Biochemist: What is the target?

Structural biologist: A Bro-N domain-containing protein from Flavonifractor plautii, possibly just one domain of it. The site is a largely nonpolar helical surface with neighbouring loops. All structures and binding outcomes here are computed, not measured.

Biochemist: The target sequence is MNELMVFNNPEFGTIRTIEESGKVLFCGNDAAKALGYKRPKDAVSAHCKGAVKRRTLTKGGEQEMLFIPEGDIYRLAAKSELPGAERFESWIFDEVLPSIRRAGSYSFPVVPPIVEQRCLTTDDYLKAAAIVAGCRNERMPYVLGFLRQAGFSVPEVQDRRRELGGELMQVLNEATNVHGFSTRQLGALTGIDFGTISAYRRGRHRPNETRAEYIIQVVRRAMEDRVNERP

The starting minibinder is SKKELLATFEEAQNEANEETVQPVAELLGIAVYILAKEVGASQKTIDRIEELMRMAADPNKTYGAYRDIIREFKPLLLEALRLMN

This is the structural model for those sequences.
């Protein structure tokens, strides 16, 4: 029977954990609830890959609960709509896990600060790719940052691309709302599919820096030309 | 297993969106590269993987270009999987 360790946080509530063979397992329902999921069991079923049933002793007797490994915390957080989900991840990894590791000194040796890292494998990178692919757009820079800390080779988020994407949205909306350009006319001007132009205008998709600069330049010139044509 | 590796690749490919497609392409490229090196794929195959990896690392590509890169990684993954024991 695994011994429960319970952690409380004023913002996220309670998370129950067990330690098994040197691994920490988290109560799946507690984690999903902390991350704002309305139906924790459904969220665990939909997003977690390592959920296991374990019998634990509670105040009301022996109960069977679903526990998830550390990797499933990232899967749940990546899909969460909760503002501040990154603070939950920080709480888990900066406070809960270190506390468990210190408390578990009799179960296994305390690992020194320099840990021998196993080489990341094809399977590790495929799983990381799937996690990134499914993450919410606003969560992606945070998830990439965590993967980088875990030793994965991933790109940094491009701040300039974000800025140009915003400028592009502004320019395209000005062209349509003030100067009367249709999305099809903007597509014809730039040589870009009008559906793609529409996605750029709404912020649904962002082009690379070079493409954004090209579109902005072409569309601004077209707007200037239209203004200069007014008698 | 080979089946699980392919399924995970396809999951990442299918779920990638406009914001995630570049880092997904980069991560998938590294996964394919590692496997191809492990199984002793031909130098021609390795060179192609490295070329696609350089293309995926370029931040100035379109969403469609990154999707095309991912699509081109898939037959290279299948080739490497075929060479596994």
């Amino acid at each position: 029977m695994n011994e429960l360790m319970v952690f409380n946080n004023p913002e996220f509530g309670t998370i129950r954990t067990i330690e098994e063979s040197g691994k920490v397992l988290f109560c799946g329902n507690d984690a999903a609830k902390a991350l704002g999921y309305k139906r924790p069991k459904d969220a665990v079923s939909a997003h977690c890959k390592g959920a296991v049933k374990r019998r634990t002793l509670t105040k009301g007797g022996e109960q069977e609960m679903l526990f998830i490994p550390e990797g499933d915390i990232y899967r749940l957080a990546a899909k969460s709509e909760l503002p501040g989900a990154e603070r939950f991840e920080s709480w888990i990894f900066d406070e809960v896990l270190p506390s468990i590791r210190r408390a578990g000194s009799y179960s296994f040796p305390v690992v020194p600060p320099i840990v021998e890292q196993r080489c990341l494998t094809t399977d590790d990178y495929l799983k990381a790719a799937a996690i990134v692919a499914g993450c919410r757009n606003e969560r992606m820079p945070y998830v990439l940052g965590f993967l980088r800390q875990a030793g994965f080779s991933v790109p940094e988020v491009q701040d300039r691309r974000r800025e140009l994407g915003g400028e592009l949205m502004q320019v395209l909306n000005e062209a349509t709302n003030v100067h009367g350009f249709s999305t099809r006319q903007l597509g014809a001007l730039t040589g870009i599919d009008f559906g793609t132009i529409s996605a750029y205008r709404r912020g649904r998709h962002r082009p690379n820096e070079t493409r954004a600069e090209y579109i902005i330049q072409v569309v601004r010139r077209a707007m200037e030309d239209r203004v200069n044509e007014r008698p | 297993s080979k089946k699980e590796l392919l399924a995970t690749f396809e999951e990442a490919q299918n779920e990638a969106n406009e914001e995630t497609v570049q880092p997904v392409a980069e991560l998938l490229g590294i996964a394919v590269y590692i496997l191809a090196k492990e199984v002793g794929a031909s130098q021609k195959t390795i060179d192609r993987i490295e070329e696609l990896m350089r293309m995926a690392a370029d931040p100035n590509k379109t969403y469609g270009a990154y999707r095309d890169i991912i699509r081109e990684f898939k037959p290279l993954l299948l080739e490497a999987l075929r060479l596994m024991n």

How do they meet?

Structural biologist: The binder's first two helices cover the target helix running from T122 through A133. Every change we discuss is in the binder.

Biochemist: Is the L5->R, N60->K mutant a stronger or weaker binder than the start?

Structural biologist: Neither; predicted binding is about equal, so the start remains the running best. In helix 1, R5 keeps leucine's packing on target D123 and L126 and adds a salt bridge to D123. Loop residue 60 goes from grazing the target to no steady contact.

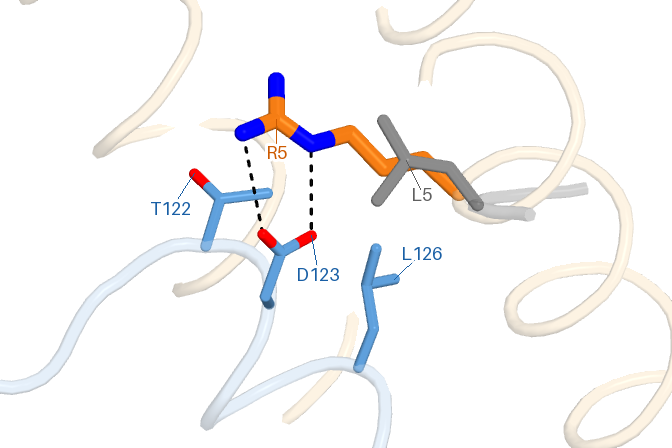
L5->R near target T122, D123 and L126, with the old side chain gray, the new one orange and target residues blue. Here and below, any dashes link polar atoms that lie close in one sampled model; only those that persist from model to model count as bonds in the text.

Biochemist: Where does A12->W with T20->F rank against the running best?

Structural biologist: Far below in predicted binding, with no reliable pose. A12 in helix 1 normally sits against target A129 and A130, and T20 in helix 2 against V132 and M140. Bulky rings may not fit, but either could be responsible.

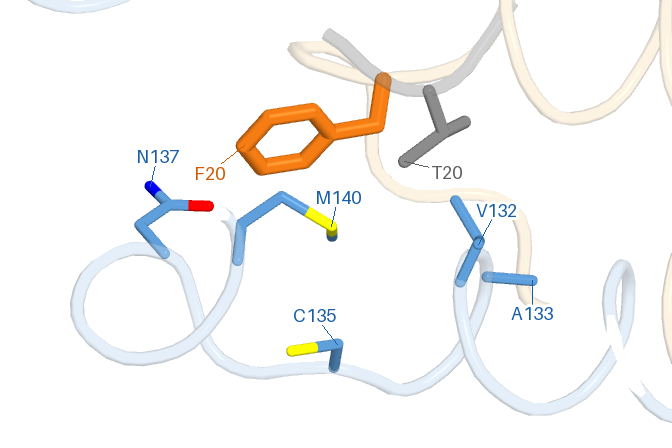
T20->F near target V132, A133 and M140.

Biochemist: Which binds more strongly, P59->S with Y63->F or the running best?

Structural biologist: They look equivalent in the prediction, so neither change is kept. Loop residue 59 only brushes the target as proline or serine, and neither ring at 63, in helix 4, makes steady contact.

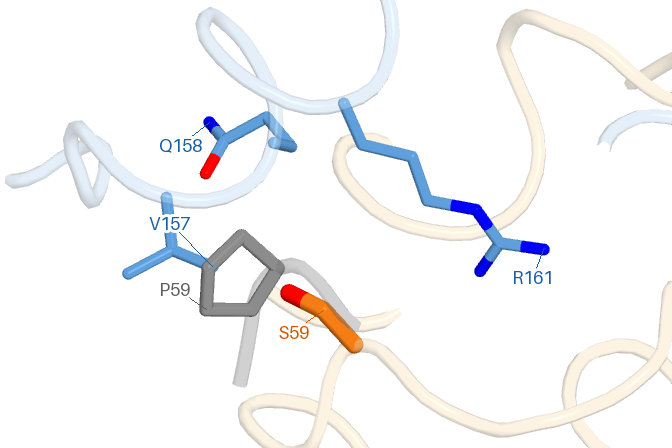
P59->S near target V157, Q158 and R161.

Biochemist: Is L28->I with Y63->K stronger or weaker?

Structural biologist: Stronger, by prediction, and it becomes the running best. The contacts don't explain why: I28 in helix 2 only skims target A129, where leucine packed, and K63 makes no steady contact. Elsewhere, binder T20 gains a hydrogen bond to the backbone of target A133, while binder N17 loses one to N137.

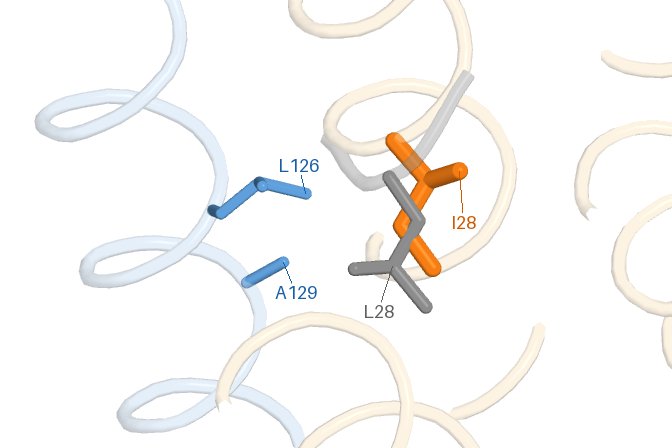
L28->I near target L126 and A129.

Biochemist: How should E11->D, E15->N and E19->M together be ranked?

Structural biologist: Below the running best in predicted binding. In helix 1, the shorter D11 loses the salt bridge to target K49 and most contact with A130, while N15 still meets A133. In the following loop, M19 keeps target N137 but loses R161. Losing acidic partners for basic residues may be the cost.

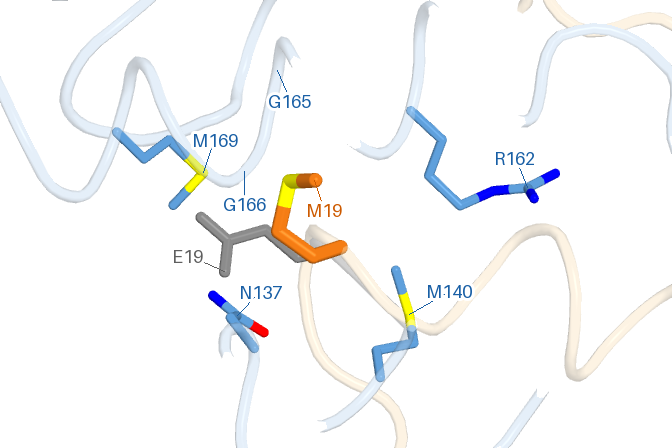
E19->M near target N137, M140 and R162, with the old binder laid onto the new pose.

Biochemist: Which binds better, E11->K with N17->R or the running best?

Structural biologist: The running best, as modelled. Loop residue 17, previously barely in contact, now hydrogen-bonds to target N137 and the C135 backbone. But K11 gives up the salt bridge to target K49, which may outweigh those bonds.

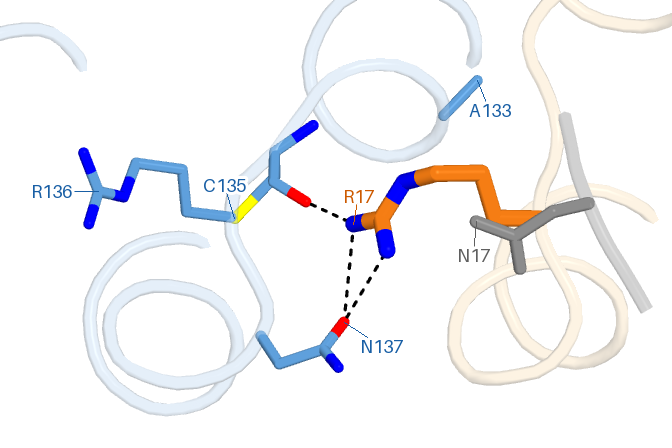
N17->R near target C135, R136 and N137.

Biochemist: Does T20->N with L27->F strengthen or weaken binding?

Structural biologist: It is predicted to weaken it. N20 adds a hydrogen bond to the backbone of target V132. F27, in helix 2, keeps Y125, A129 and V132 and reaches L144, F152 and V154, while binder I30 loses target S153. Perhaps the ring crowds its surroundings, or burying a polar amide is costly.

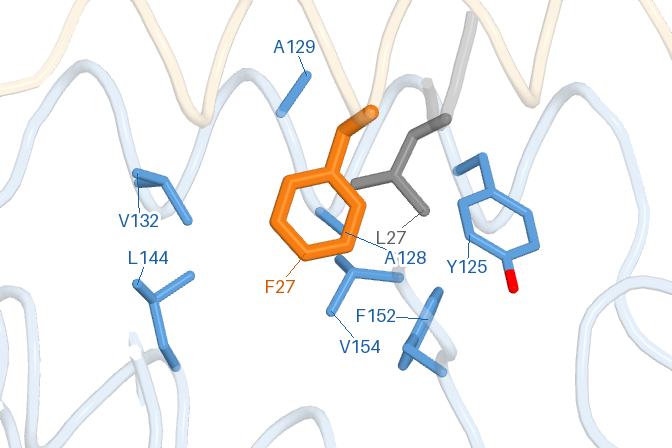
L27->F near target Y125, V132, L144 and F152.

Biochemist: Where would you place A16->P with E19->F?

Structural biologist: Below the running best, going by the prediction. Both loop residues gain nonpolar packing, P16 on target A133 and F19 on M140. However, position 19 loses target R161 and binder T20 loses its packing on A133, so the gains may simply displace other contacts.

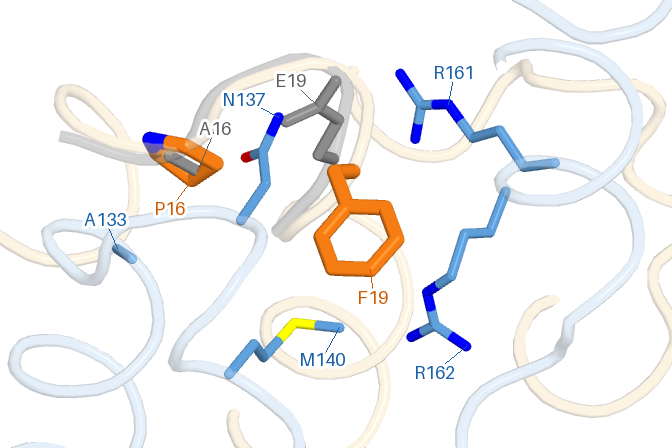
E19->F and A16->P near target A133, N137, M140 and R161, with the old binder laid onto the new pose.

Biochemist: Rank A12->W with E19->Y against the running best.

Structural biologist: The running best is expected to bind far more strongly. Y19 trades target R161 for M140, as phenylalanine did. W12 loses alanine's seat on target A129 and A130, and binder T20 loses its hold on A133. I infer that tryptophan is too large where the helices approach so closely.

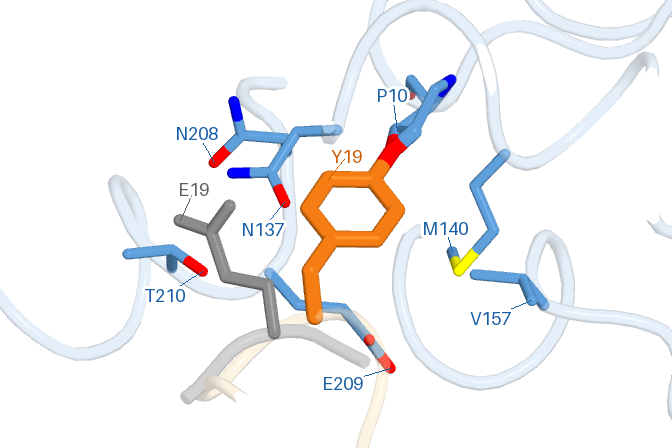
E19->Y near target N137, M140 and E209.

Biochemist: Is the Q13->M, T20->L, E26->Y mutant stronger or weaker?

Structural biologist: Stronger in the prediction, and all three changes enter the running best. L20 gives up threonine's hydrogen bond but packs on target A133, C135 and M140, a patch suited to a nonpolar side chain. In helix 2, E26 met only target P155; Y26 lies along S153, V154 and P155 and hydrogen-bonds to S153. Position 13 makes no steady contact either way, so the other two are likelier contributors, though neither is isolated.

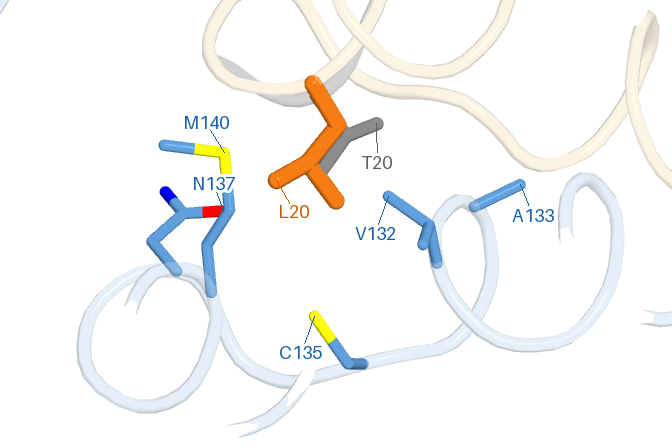
T20->L near target A133, C135 and M140.

Biochemist: How does E15->Q with P23->S rank?

Structural biologist: Far below the running best in predicted binding. Q15 still meets target A133. P23, in helix 2, nestled among target V132, M140, L144 and P155, whereas serine hardly touches that pocket, and binder Y26 loses its hydrogen bond. A small polar group probably leaves the pocket underfilled.

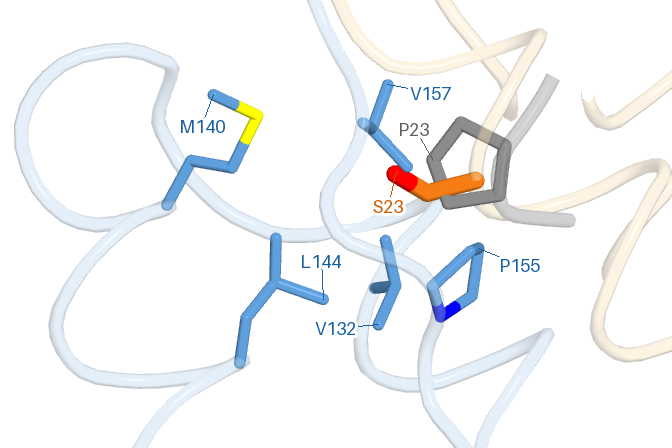
P23->S near target V132, M140, L144 and P155.

Biochemist: Which binds more strongly, L5->K with I28->L or the running best?

Structural biologist: The mutant appears stronger in the prediction and becomes the running best. K5 still packs on target T122 and L126 and forms a salt bridge with D123, while the restored L28 packs on A129 again. Arginine made the same bridge without a net gain, and both directions of the swap at 28 accompany improvements, so credit is uncertain.

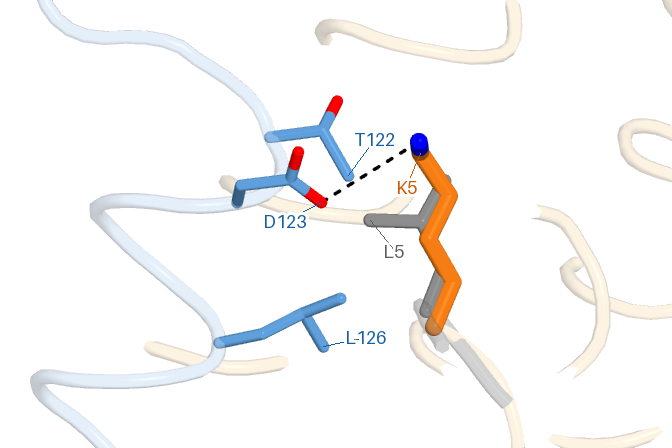
L5->K near target T122, D123 and L126.

Biochemist: Stronger or weaker with E11->Y and P23->L?

Structural biologist: Predicted to be far weaker, with no dependable pose. E11 by now only grazes target A130, while P23 fills the pocket around V132 and L144. Leucine is nonpolar too, so shape may matter there, though the tyrosine could contribute.

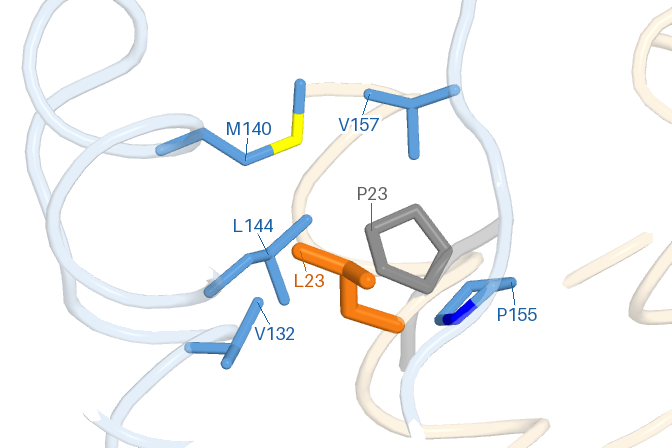
P23->L near target V132, M140 and L144, with the mutant laid onto the earlier design's pose.

Biochemist: Where does the A12->L, L20->F, L35->G mutant stand?

Structural biologist: Far below the running best, as computed. L12 still meets target A129 and A130, but binder F9, E15 and A16 lose their packing, as though the extra bulk lifts helix 1. F20 shifts from target A133 and C135 toward R136 and N137. G35, in helix 2, keeps its backbone hydrogen bond to target T122 but has no side chain to pack there. Any of these could hurt.

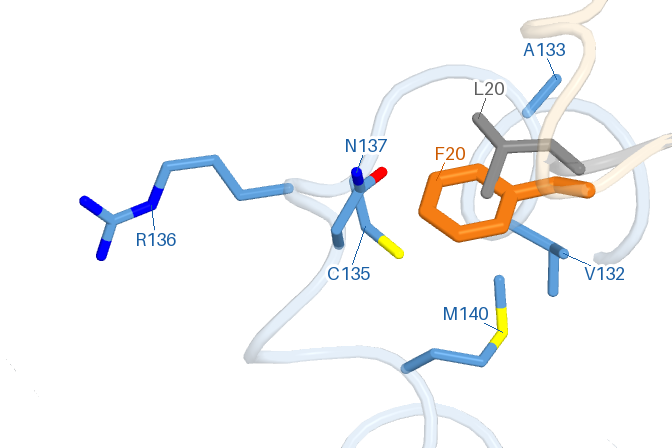
L20->F near target A133, C135, R136 and N137, with the old binder laid onto the new pose.

Biochemist: Rank A16->P with P23->E against the running best.

Structural biologist: The running best is predicted to bind far more strongly; the mutant finds no convincing pose. A16 had rested on target A133, and glutamate at 23 would put a charge into a nonpolar pocket, a plausible cause.

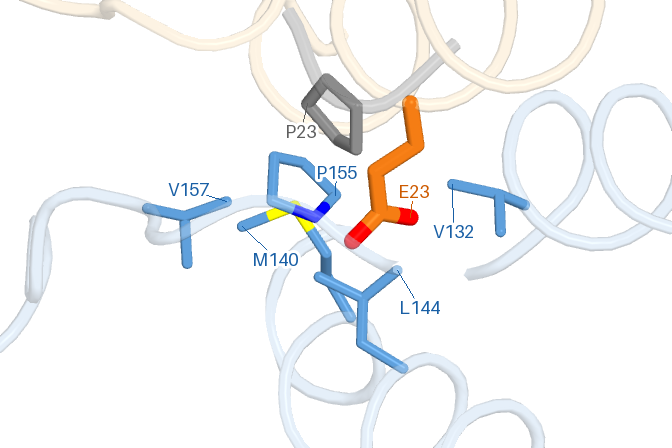
P23->E near target V132, M140 and L144, with the mutant laid onto the earlier design's pose.

Biochemist: Which design is best overall?

Structural biologist: The one carrying L5->K, Q13->M, T20->L, E26->Y and Y63->K. It is predicted to bind far better than the start, with a confidently modelled interface.

Its sequence is SKKEKLATFEEAMNEANEELVQPVAYLLGIAVYILAKEVGASQKTIDRIEELMRMAADPNKTKGAYRDIIREFKPLLLEALRLMN

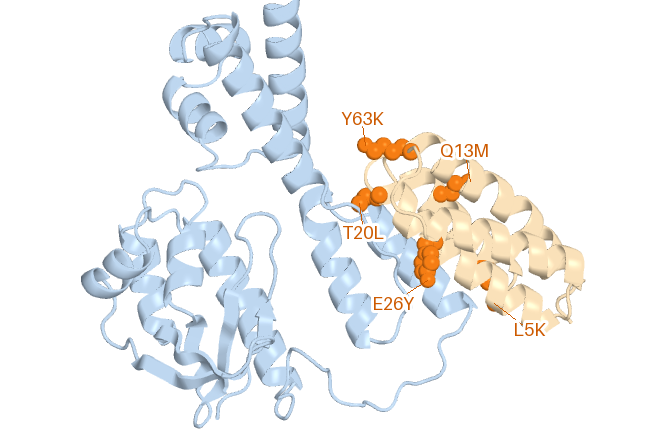
The final complex, with the target pale blue, the binder pale orange and side chains that differ from the start as orange spheres.

Biochemist: So what does this target want from a binder?

Structural biologist: The predictions favor a close nonpolar fit, though the changes came in groups, so single preferences are inferences. Binder A12 stays small against target A129 and A130, and P23 fills the pocket by V132, M140 and L144. Leucines at 20 and 27 and V24 cover the adjoining surface, with tyrosine at 26 along the target's S153 to P155 loop. Binder A31 and L35 hold target T122 through packing and backbone hydrogen bonds. At the edges, the favored design has lysine at 5 beside target D123 and glutamate at 19 near R160.

Avoid bulk at 12 and replacing P23: every such mutant is predicted to bind far worse. Phenylalanine at 20 or 27 and nonpolar side chains at 19 also appear only in mutants modelled as weaker, even when they add contacts.